Side-chain swaps in a nanobody modelled against a DUF424 domain-containing protein

The target, a DUF424 domain-containing protein: MFSYNLFEQGSDRMLAVCDDDIIGKSFGTGDIEITVSEFYAGKKTGEKEILDIARRSTIINAVGNRIVNLLIKNGLVESSSVLDIGGVKHAQVVST

The starting binder, a 126-residue nanobody (VHH): EVQLVESGGGLVQAGDSLRLSCTASGRTPRNPNMAWFRQAPGKEREFVSVILTYFGITDYADSVRGRFSISADSAKNTVYLQMNSLKPEDTAVYYCAVEGRESYVPRRSGGAYDHWGQGTQVTVSS

Predicted starting complex, target first:
């Protein structure tokens, strides 16, 4: 299961998505830290629906090994753009 | 160079409200995170609130959620922190901070912020 929020401004639609089992956790140290906050904690959904949402988004912001790997597998995220922040994968993709 | 100027601090009684302002000058990213941090005497600086100015997305520390509200006026390059129901525990120097690059994630860590204001003192007496 994944948790997500959608944010819209102008022509931008941002998907903020995480693995649902890491909500509330923080990862990383020093200058780079990410908290899986209410920014990510929203509706729950499965793989099929989240891929449909991601394809319609102009910005994808994903945290979690399961969601990031799913997006890579489906060509929505390039593996070279993935960061490891304290043992969790994070990806941010901005479409043209 | 980005410069940040805070204002609106002061001495108030418990239960009062204050509104802090932070105005940015110089070159800022298109969608900067702008945040408030605070530091009480003898304590480490702590996160208070952040806004992603383009989307209007906000986040708050648990200790202030429901009492403080962050907002932005993009035309004035200004963010505000409305502080209601103030407690003596809110006494601190409040700092405004801005990310030096475009980001789409609200950041709670001070290390994410490249530019800081000089701070404004807020003192809440009982």
């Amino acid at each position: 299961m994944f948790s997500y929020n959608l944010f819209e401004q102008g022509s931008d639609r941002m998907l903020a998505v995480c693995d649902d089992d890491i909500i509330g956790k923080s990862f990383g140290t020093g200058d780079i830290e990410i908290t899986v906050s209410e920014f990510y904690a929203g509706k729950k959904t499965g793989e099929k629906e989240i891929l449909d949402i991601a394809r319609r988004s102009t910005i994808i912001n994903a945290v979690g090994n399961r969601i990031v790997n799913l997006l890579i597998k489906n060509g929505l995220v390039e593996s070279s753009s993935v960061l490891d922040i304290g043992g969790v994968k994070h990806a941010q993709v901005v479409s043209t | 160079e980005v410069q940040l100027v805070e204002s609106g601090g002061g001495l108030v009684q418990a239960g009062d409200s204050l509104r802090l302002s932070c105005t940015a000058s110089g070159r800022t990213p298109r969608n900067p995170n702008m945040a408030w941090f605070r530091q009480a005497p003898g304590k480490e600086r702590e996160f208070v609130s952040v806004i992603l100015t383009y989307f209007g997305i906000t986040d708050y520390a648990d200790s202030v959620r429901g009492r403080f509200s962050i907002s932005a006026d993009s035309a004035k390059n200004t963010v505000y922190l409305q502080m209601n129901s103030l407690k003596p525990e809110d006494t601190a120097v409040y700092y405004c901070a801005v990310e030096g690059r475009e980001s789409y994630v609200p950041r709670r860590s001070g290390g994410a912020y490249d530019h800081w204001g000089q701070g404004t003192q807020v003192t809440v007496s009982s």

The site consisted of target strands, bearing F7, Q9, D12, M14, I59, N61, Q92 and V94, and nearby loops bearing G30 and F39. The nanobody approached it with Y54, F55 and I57 from CDR2 and Y104, V105, P106 and S109 from CDR3, while its framework R65 formed a salt bridge with target E38. Numbering is sequential along each chain and follows no antibody scheme.

No binding measurements stand behind any of this; the structures and outcomes were all computed. Each mutant was made from, and compared with, the best design up to that point, which I call the reference.

Y104F, in CDR3, probably improved binding. The tyrosine had rested against target M14, I59, Q92 and V94, with a backbone hydrogen bond to N61. Phenylalanine kept M14, I59 and that bond, and gave up the packing on Q92 and V94 while its backbone bonded to Q92. Next door, binder V105 picked up contact with target N61. The swap removes only a hydroxyl, so my reading is that a purely nonpolar ring suited the greasy methionine and isoleucine better. This mutant became the reference.

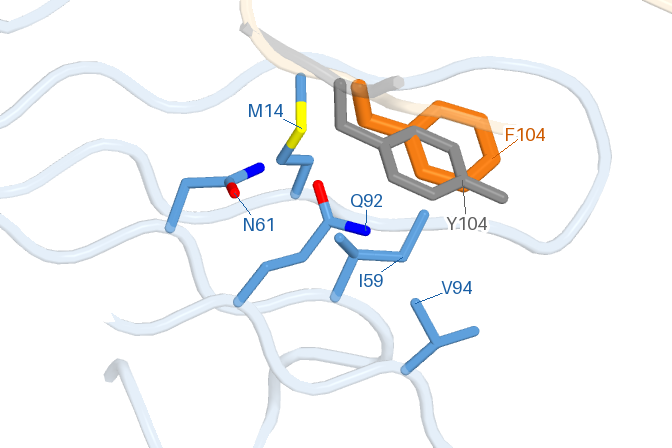
Y104F among target M14, I59, N61, Q92 and V94, with the old side chain gray, the new one orange and target residues blue. Each close-up shows one of several predicted models, with close polar atoms joined by dashes; the description keeps to bonds found in a majority of the models.

With S109A, also in CDR3, the resulting binder was predicted to hold the target about as tightly as the reference. Serine had hydrogen-bonded to the backbone of target G30 and leaned on E33, whereas alanine only grazed G30, D31 and E33. An exposed hydrogen bond often earns little because water can take its place, which may be why losing this one went unnoticed. Serine stayed.

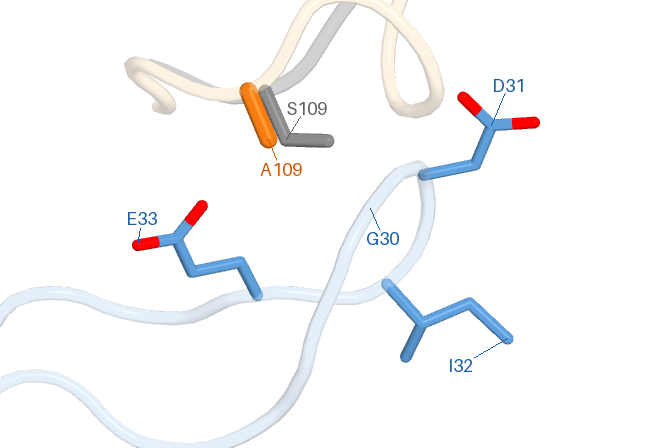
S109A beside target G30, D31, I32 and E33.

When R108Y was made in CDR3, predicted recognition of the target improved. Arginine had hardly reached target S37, but tyrosine lay against T35 and S37 and hydrogen-bonded to S37. A fairly rigid ring with a polar tip plausibly settled on these small hydroxyl-bearing residues more readily than a long, flexible, charged chain. The gain came even though binder S109 lost its bond to target G30. Y108 joined F104 in the reference.

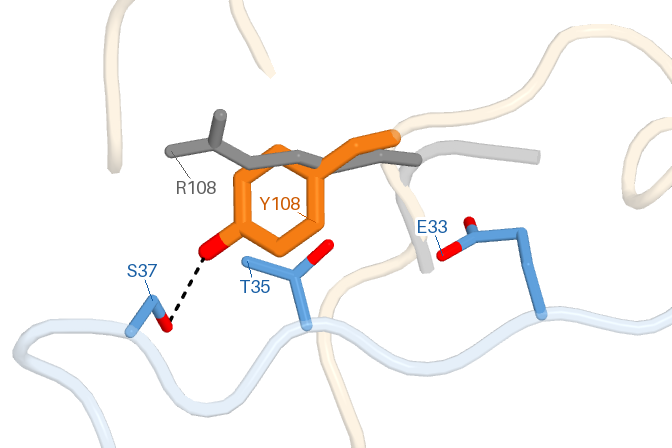
R108Y near target E33, T35 and S37.

Relative to the reference, R107P seemed to strongly disfavor complex formation in the model. This CDR3 arginine had only brushed target E33 and I34, and proline made no lasting contact, so the contacts explained little. Proline restricts the backbone and has no amide hydrogen, and here it directly followed binder P106. It may have strained the loop that presents F104 and Y108. The swap was dropped.

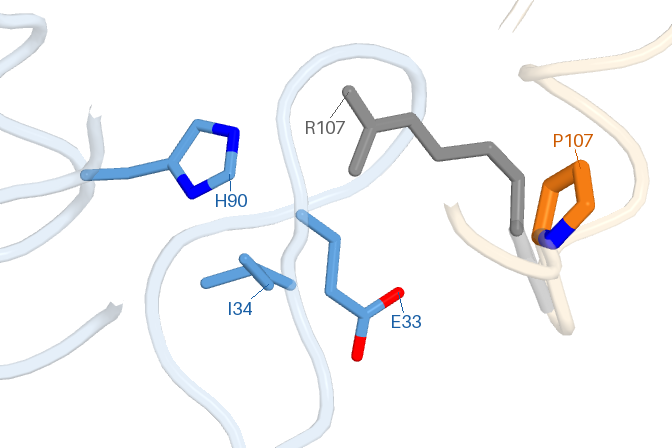
R107P with target E33, I34 and H90.

R107I probably made little difference to binding. Isoleucine also gave up the faint contacts with target E33 and I34, while binder S109 recovered its hydrogen bond to the target G30 backbone. The arginine's charge and reach therefore looked dispensable, which points to backbone geometry as the likelier trouble with proline. The reference kept R107.

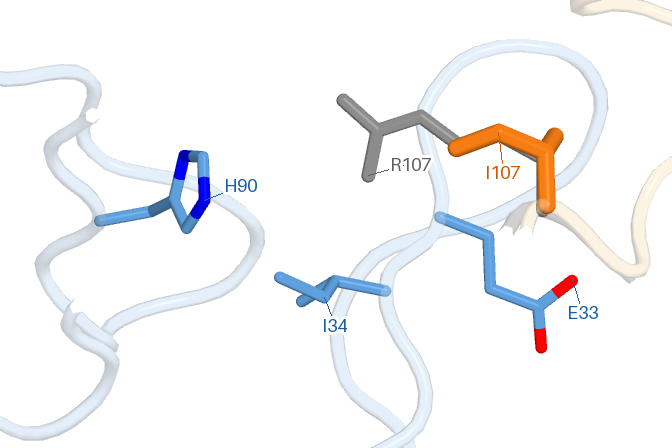
R107I with target E33, I34 and H90.

The CDR2 swap F55M gave what was computed to be a far looser binder than the reference. Phenylalanine had nestled among target F7, E8, Q9, D12, M14 and I59, and methionine reached only F7, Q9 and M14. Binder Y54 also lost its hydrogen bond to the backbone of target Q9, and a new contact between binder F104 and target Q92 did not compensate. Methionine is hydrophobic too, but a thin, flexible chain apparently could not fill the space as a flat ring did. F55 was retained.

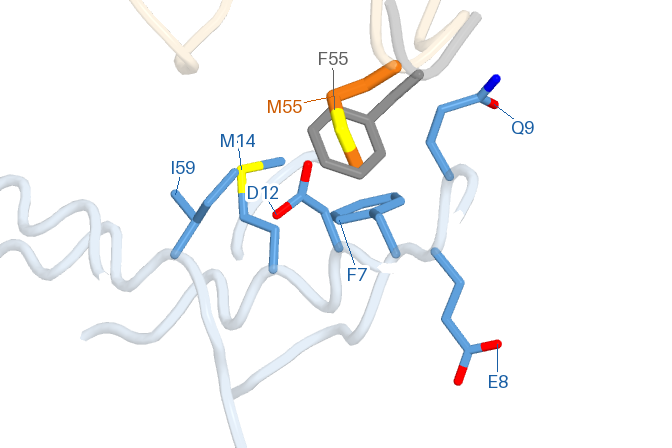
F55M among target F7, E8, Q9, D12, M14 and I59.

Once L52Q was introduced in CDR2, recognition of the target was expected to improve. Leucine had made only glancing contact with target F39, and glutamine had no persistent target contact, so the interface offered no explanation. A polar side chain might have suited the local shape or solvent exposure of CDR2, but that is a guess. The reference now carried L52Q/Y104F/R108Y.

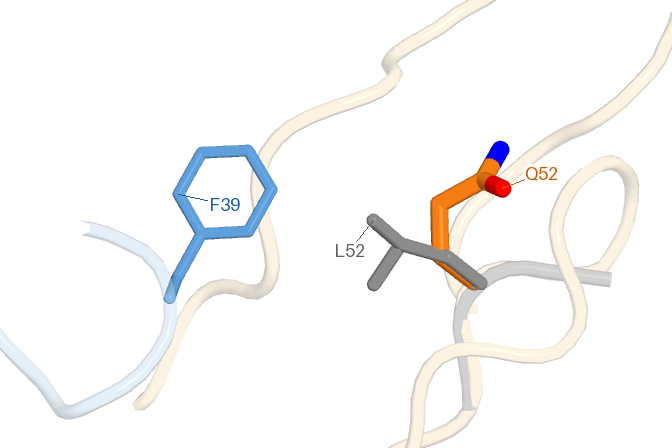
L52Q near target F39.

R107P, tried again with Q52 in place, seemed to disfavor the modelled complex relative to the new reference. The setback was clear, though smaller than before. Once more the arginine's light touch on target E33 and I34 disappeared and proline offered nothing in return. Seeing a penalty in both backgrounds supported the idea that CDR3 accommodated proline poorly here, and arginine stayed.

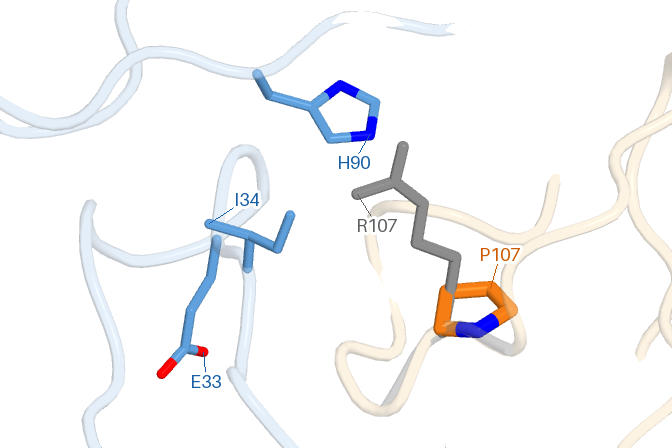
R107P in the Q52 background, with target E33, I34 and H90.

F55W probably impaired binding severely. The phenylalanine had fitted between target F7, M14 and I59 and the E8, Q9 and D12 stretch, but with tryptophan the nanobody could not be placed reliably, leaving no new contacts to interpret. The larger double ring may simply not have fitted. Together with the methionine result, this suggested a need for phenylalanine's particular size and shape, and the reference was unchanged.

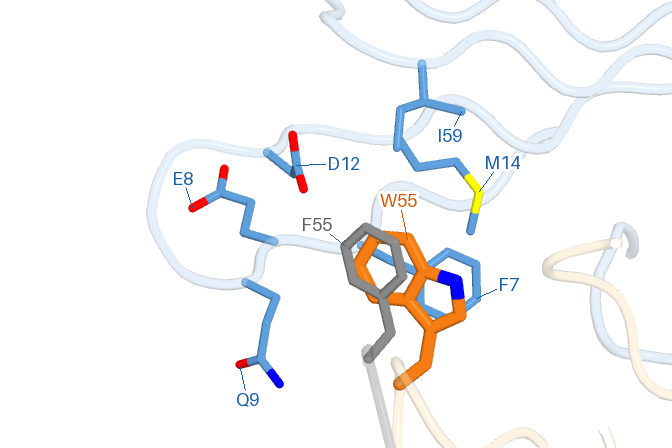
F55W at the position bordered by target F7, E8, Q9, D12, M14 and I59.

Y54P, in CDR2, produced a binder predicted to be much looser than the reference. Tyrosine had lain along target Q9 and D12 and hydrogen-bonded to D12. It also bonded to Q9 both through its own backbone and to the backbone of Q9. Proline scarcely met Q9 and kept none of this network. It lacks the ring, the hydroxyl and the backbone amide hydrogen, and could also have bent the loop, so no single cause can be picked out. It was rejected.

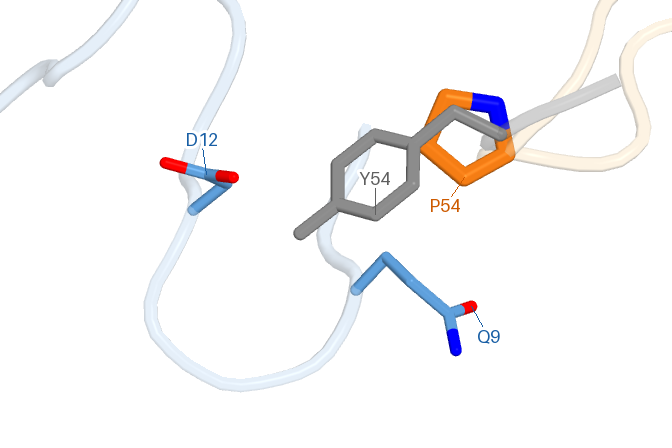
Y54P beside target Q9 and D12.

With D59S made in the binder's CDR2, predicted recognition continued essentially unaltered. Aspartate had just skimmed target S37, and serine made no sustained contact. The negative charge had no salt-bridge partner on the target, so it presumably contributed little at this edge of the site. The reference kept its aspartate.

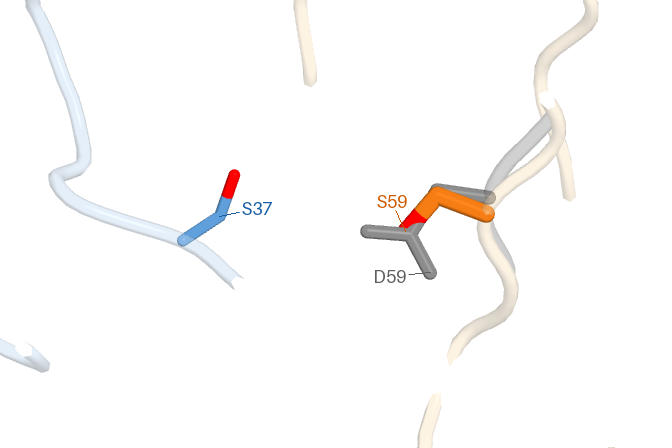
Binder D59S near target S37.

Compared with the reference, I57T in CDR2 seemed to weigh heavily against complex formation, and the prediction gave no trustworthy binding arrangement. Isoleucine had sat against the rings of target F7 and F39. Threonine is similarly branched, but it is smaller and carries a hydroxyl. I would infer that it covered those rings poorly and put a polar group in an oily spot. Isoleucine remained.

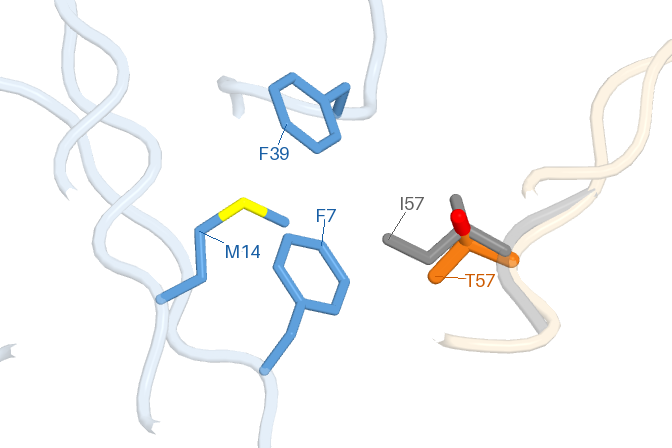
I57T laid onto the reference's pose, with target F7, M14 and F39.

F104S probably weakened binding a great deal. The CDR3 phenylalanine had covered target M14 and I59. Serine still touched M14 and formed hydrogen bonds to N61 and Q92, but it lost I59. Those polar contacts apparently could not replace a ring buried against hydrophobic side chains. This also fitted the Y104F result, since the least polar residue tried here fared best. F104 stayed in the reference.

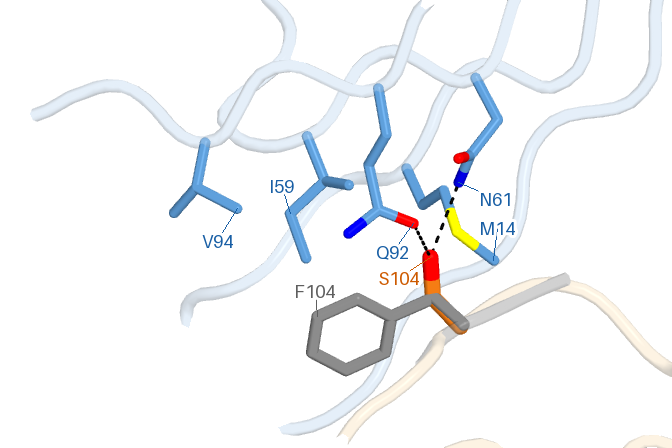
F104S among target M14, I59, N61, Q92 and V94.

In the case of I57M, the binder came out about as tight as the reference in the calculation. Methionine preserved the packing on target F7 and F39. In CDR3, the backbones of binder E102 and F104 gained hydrogen bonds to target Q92, and binder V105 reached target M14, with no net benefit. Set beside threonine, this suggested that position 57 needed enough nonpolar bulk but was relaxed about shape. The swap was not carried forward.

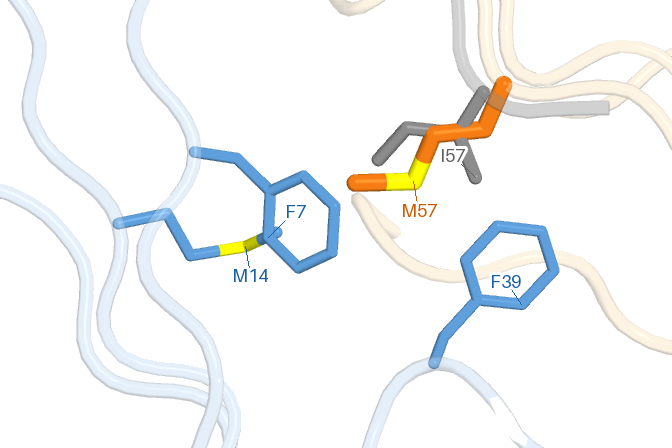
I57M with target F7, M14 and F39.

When Y54W was made, modelled recognition of the target deteriorated. Tryptophan still rested on target Q9 and hydrogen-bonded to D12, but it lost tyrosine's packing on D12 and its hydrogen bonds with Q9. An aromatic side chain with a hydrogen-bond donor seemed able to do part of the job, which would explain a milder penalty than proline's. Tyrosine was kept.

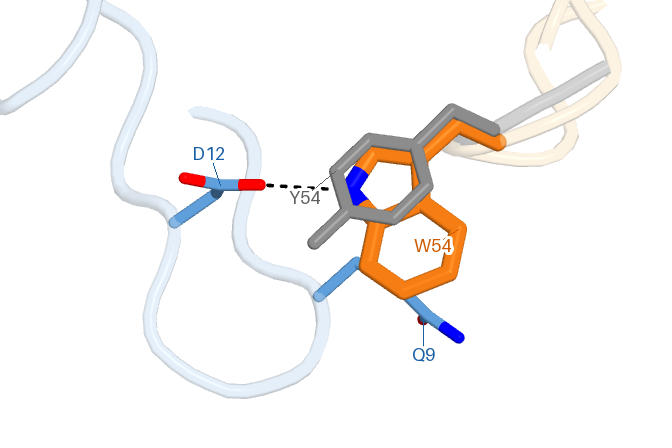
Y54W beside target Q9 and D12.

Relative to the reference, Y54T seemed to disfavor the predicted complex sharply. Threonine made only marginal contact with target Q9, and the packing and hydrogen bonds to Q9 and D12 were gone. It has both a hydroxyl and an ordinary backbone, so those alone were not enough. The position most likely needed a ring to lie along Q9 and carry a donor out to D12. The reference stood.

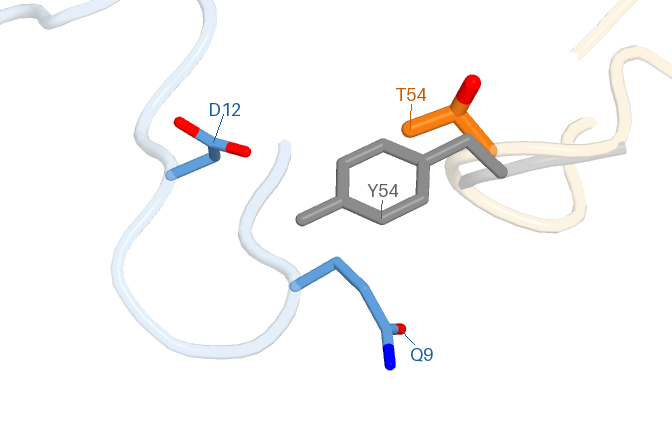
Y54T beside target Q9 and D12.

The best design overall was L52Q/Y104F/R108Y, predicted to bind far better than the starting nanobody and with a confidently modelled interface. Its sequence: EVQLVESGGGLVQAGDSLRLSCTASGRTPRNPNMAWFRQAPGKEREFVSVIQTYFGITDYADSVRGRFSISADSAKNTVYLQMNSLKPEDTAVYYCAVEGRESFVPRYSGGAYDHWGQGTQVTVSS

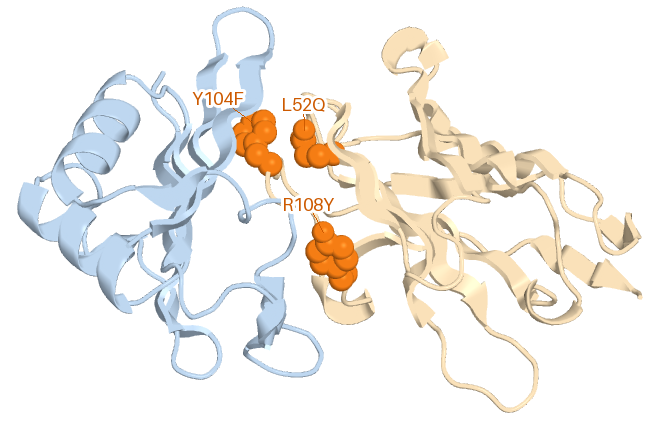
The whole final complex, with the target pale blue, the binder pale orange and the side chains that differ from the start as orange spheres.

For this target, the predictions favored a well-fitted hydrophobic core with hydrogen bonds around it, carried mainly by binder positions 54, 55, 57 and 104. Position 54 wanted tyrosine to engage target Q9 and D12. Position 55 wanted phenylalanine against target F7, M14 and I59, position 57 a sizeable nonpolar residue such as isoleucine or methionine against F7 and F39, and position 104 phenylalanine over M14 and I59. Tyrosine at binder 108, bonding to target S37, helped, as did glutamine at binder 52 for reasons that stayed unclear. Binder V105 and P106 also touched target F39 but were never varied.

The predictions argued against small or polar replacements at binder 54, 57 and 104, tryptophan at 54 or 55, methionine at 55, and proline at 54 or 107. They were indifferent to D59S, R107I and S109A, so those peripheral binder positions looked to offer the most room for change.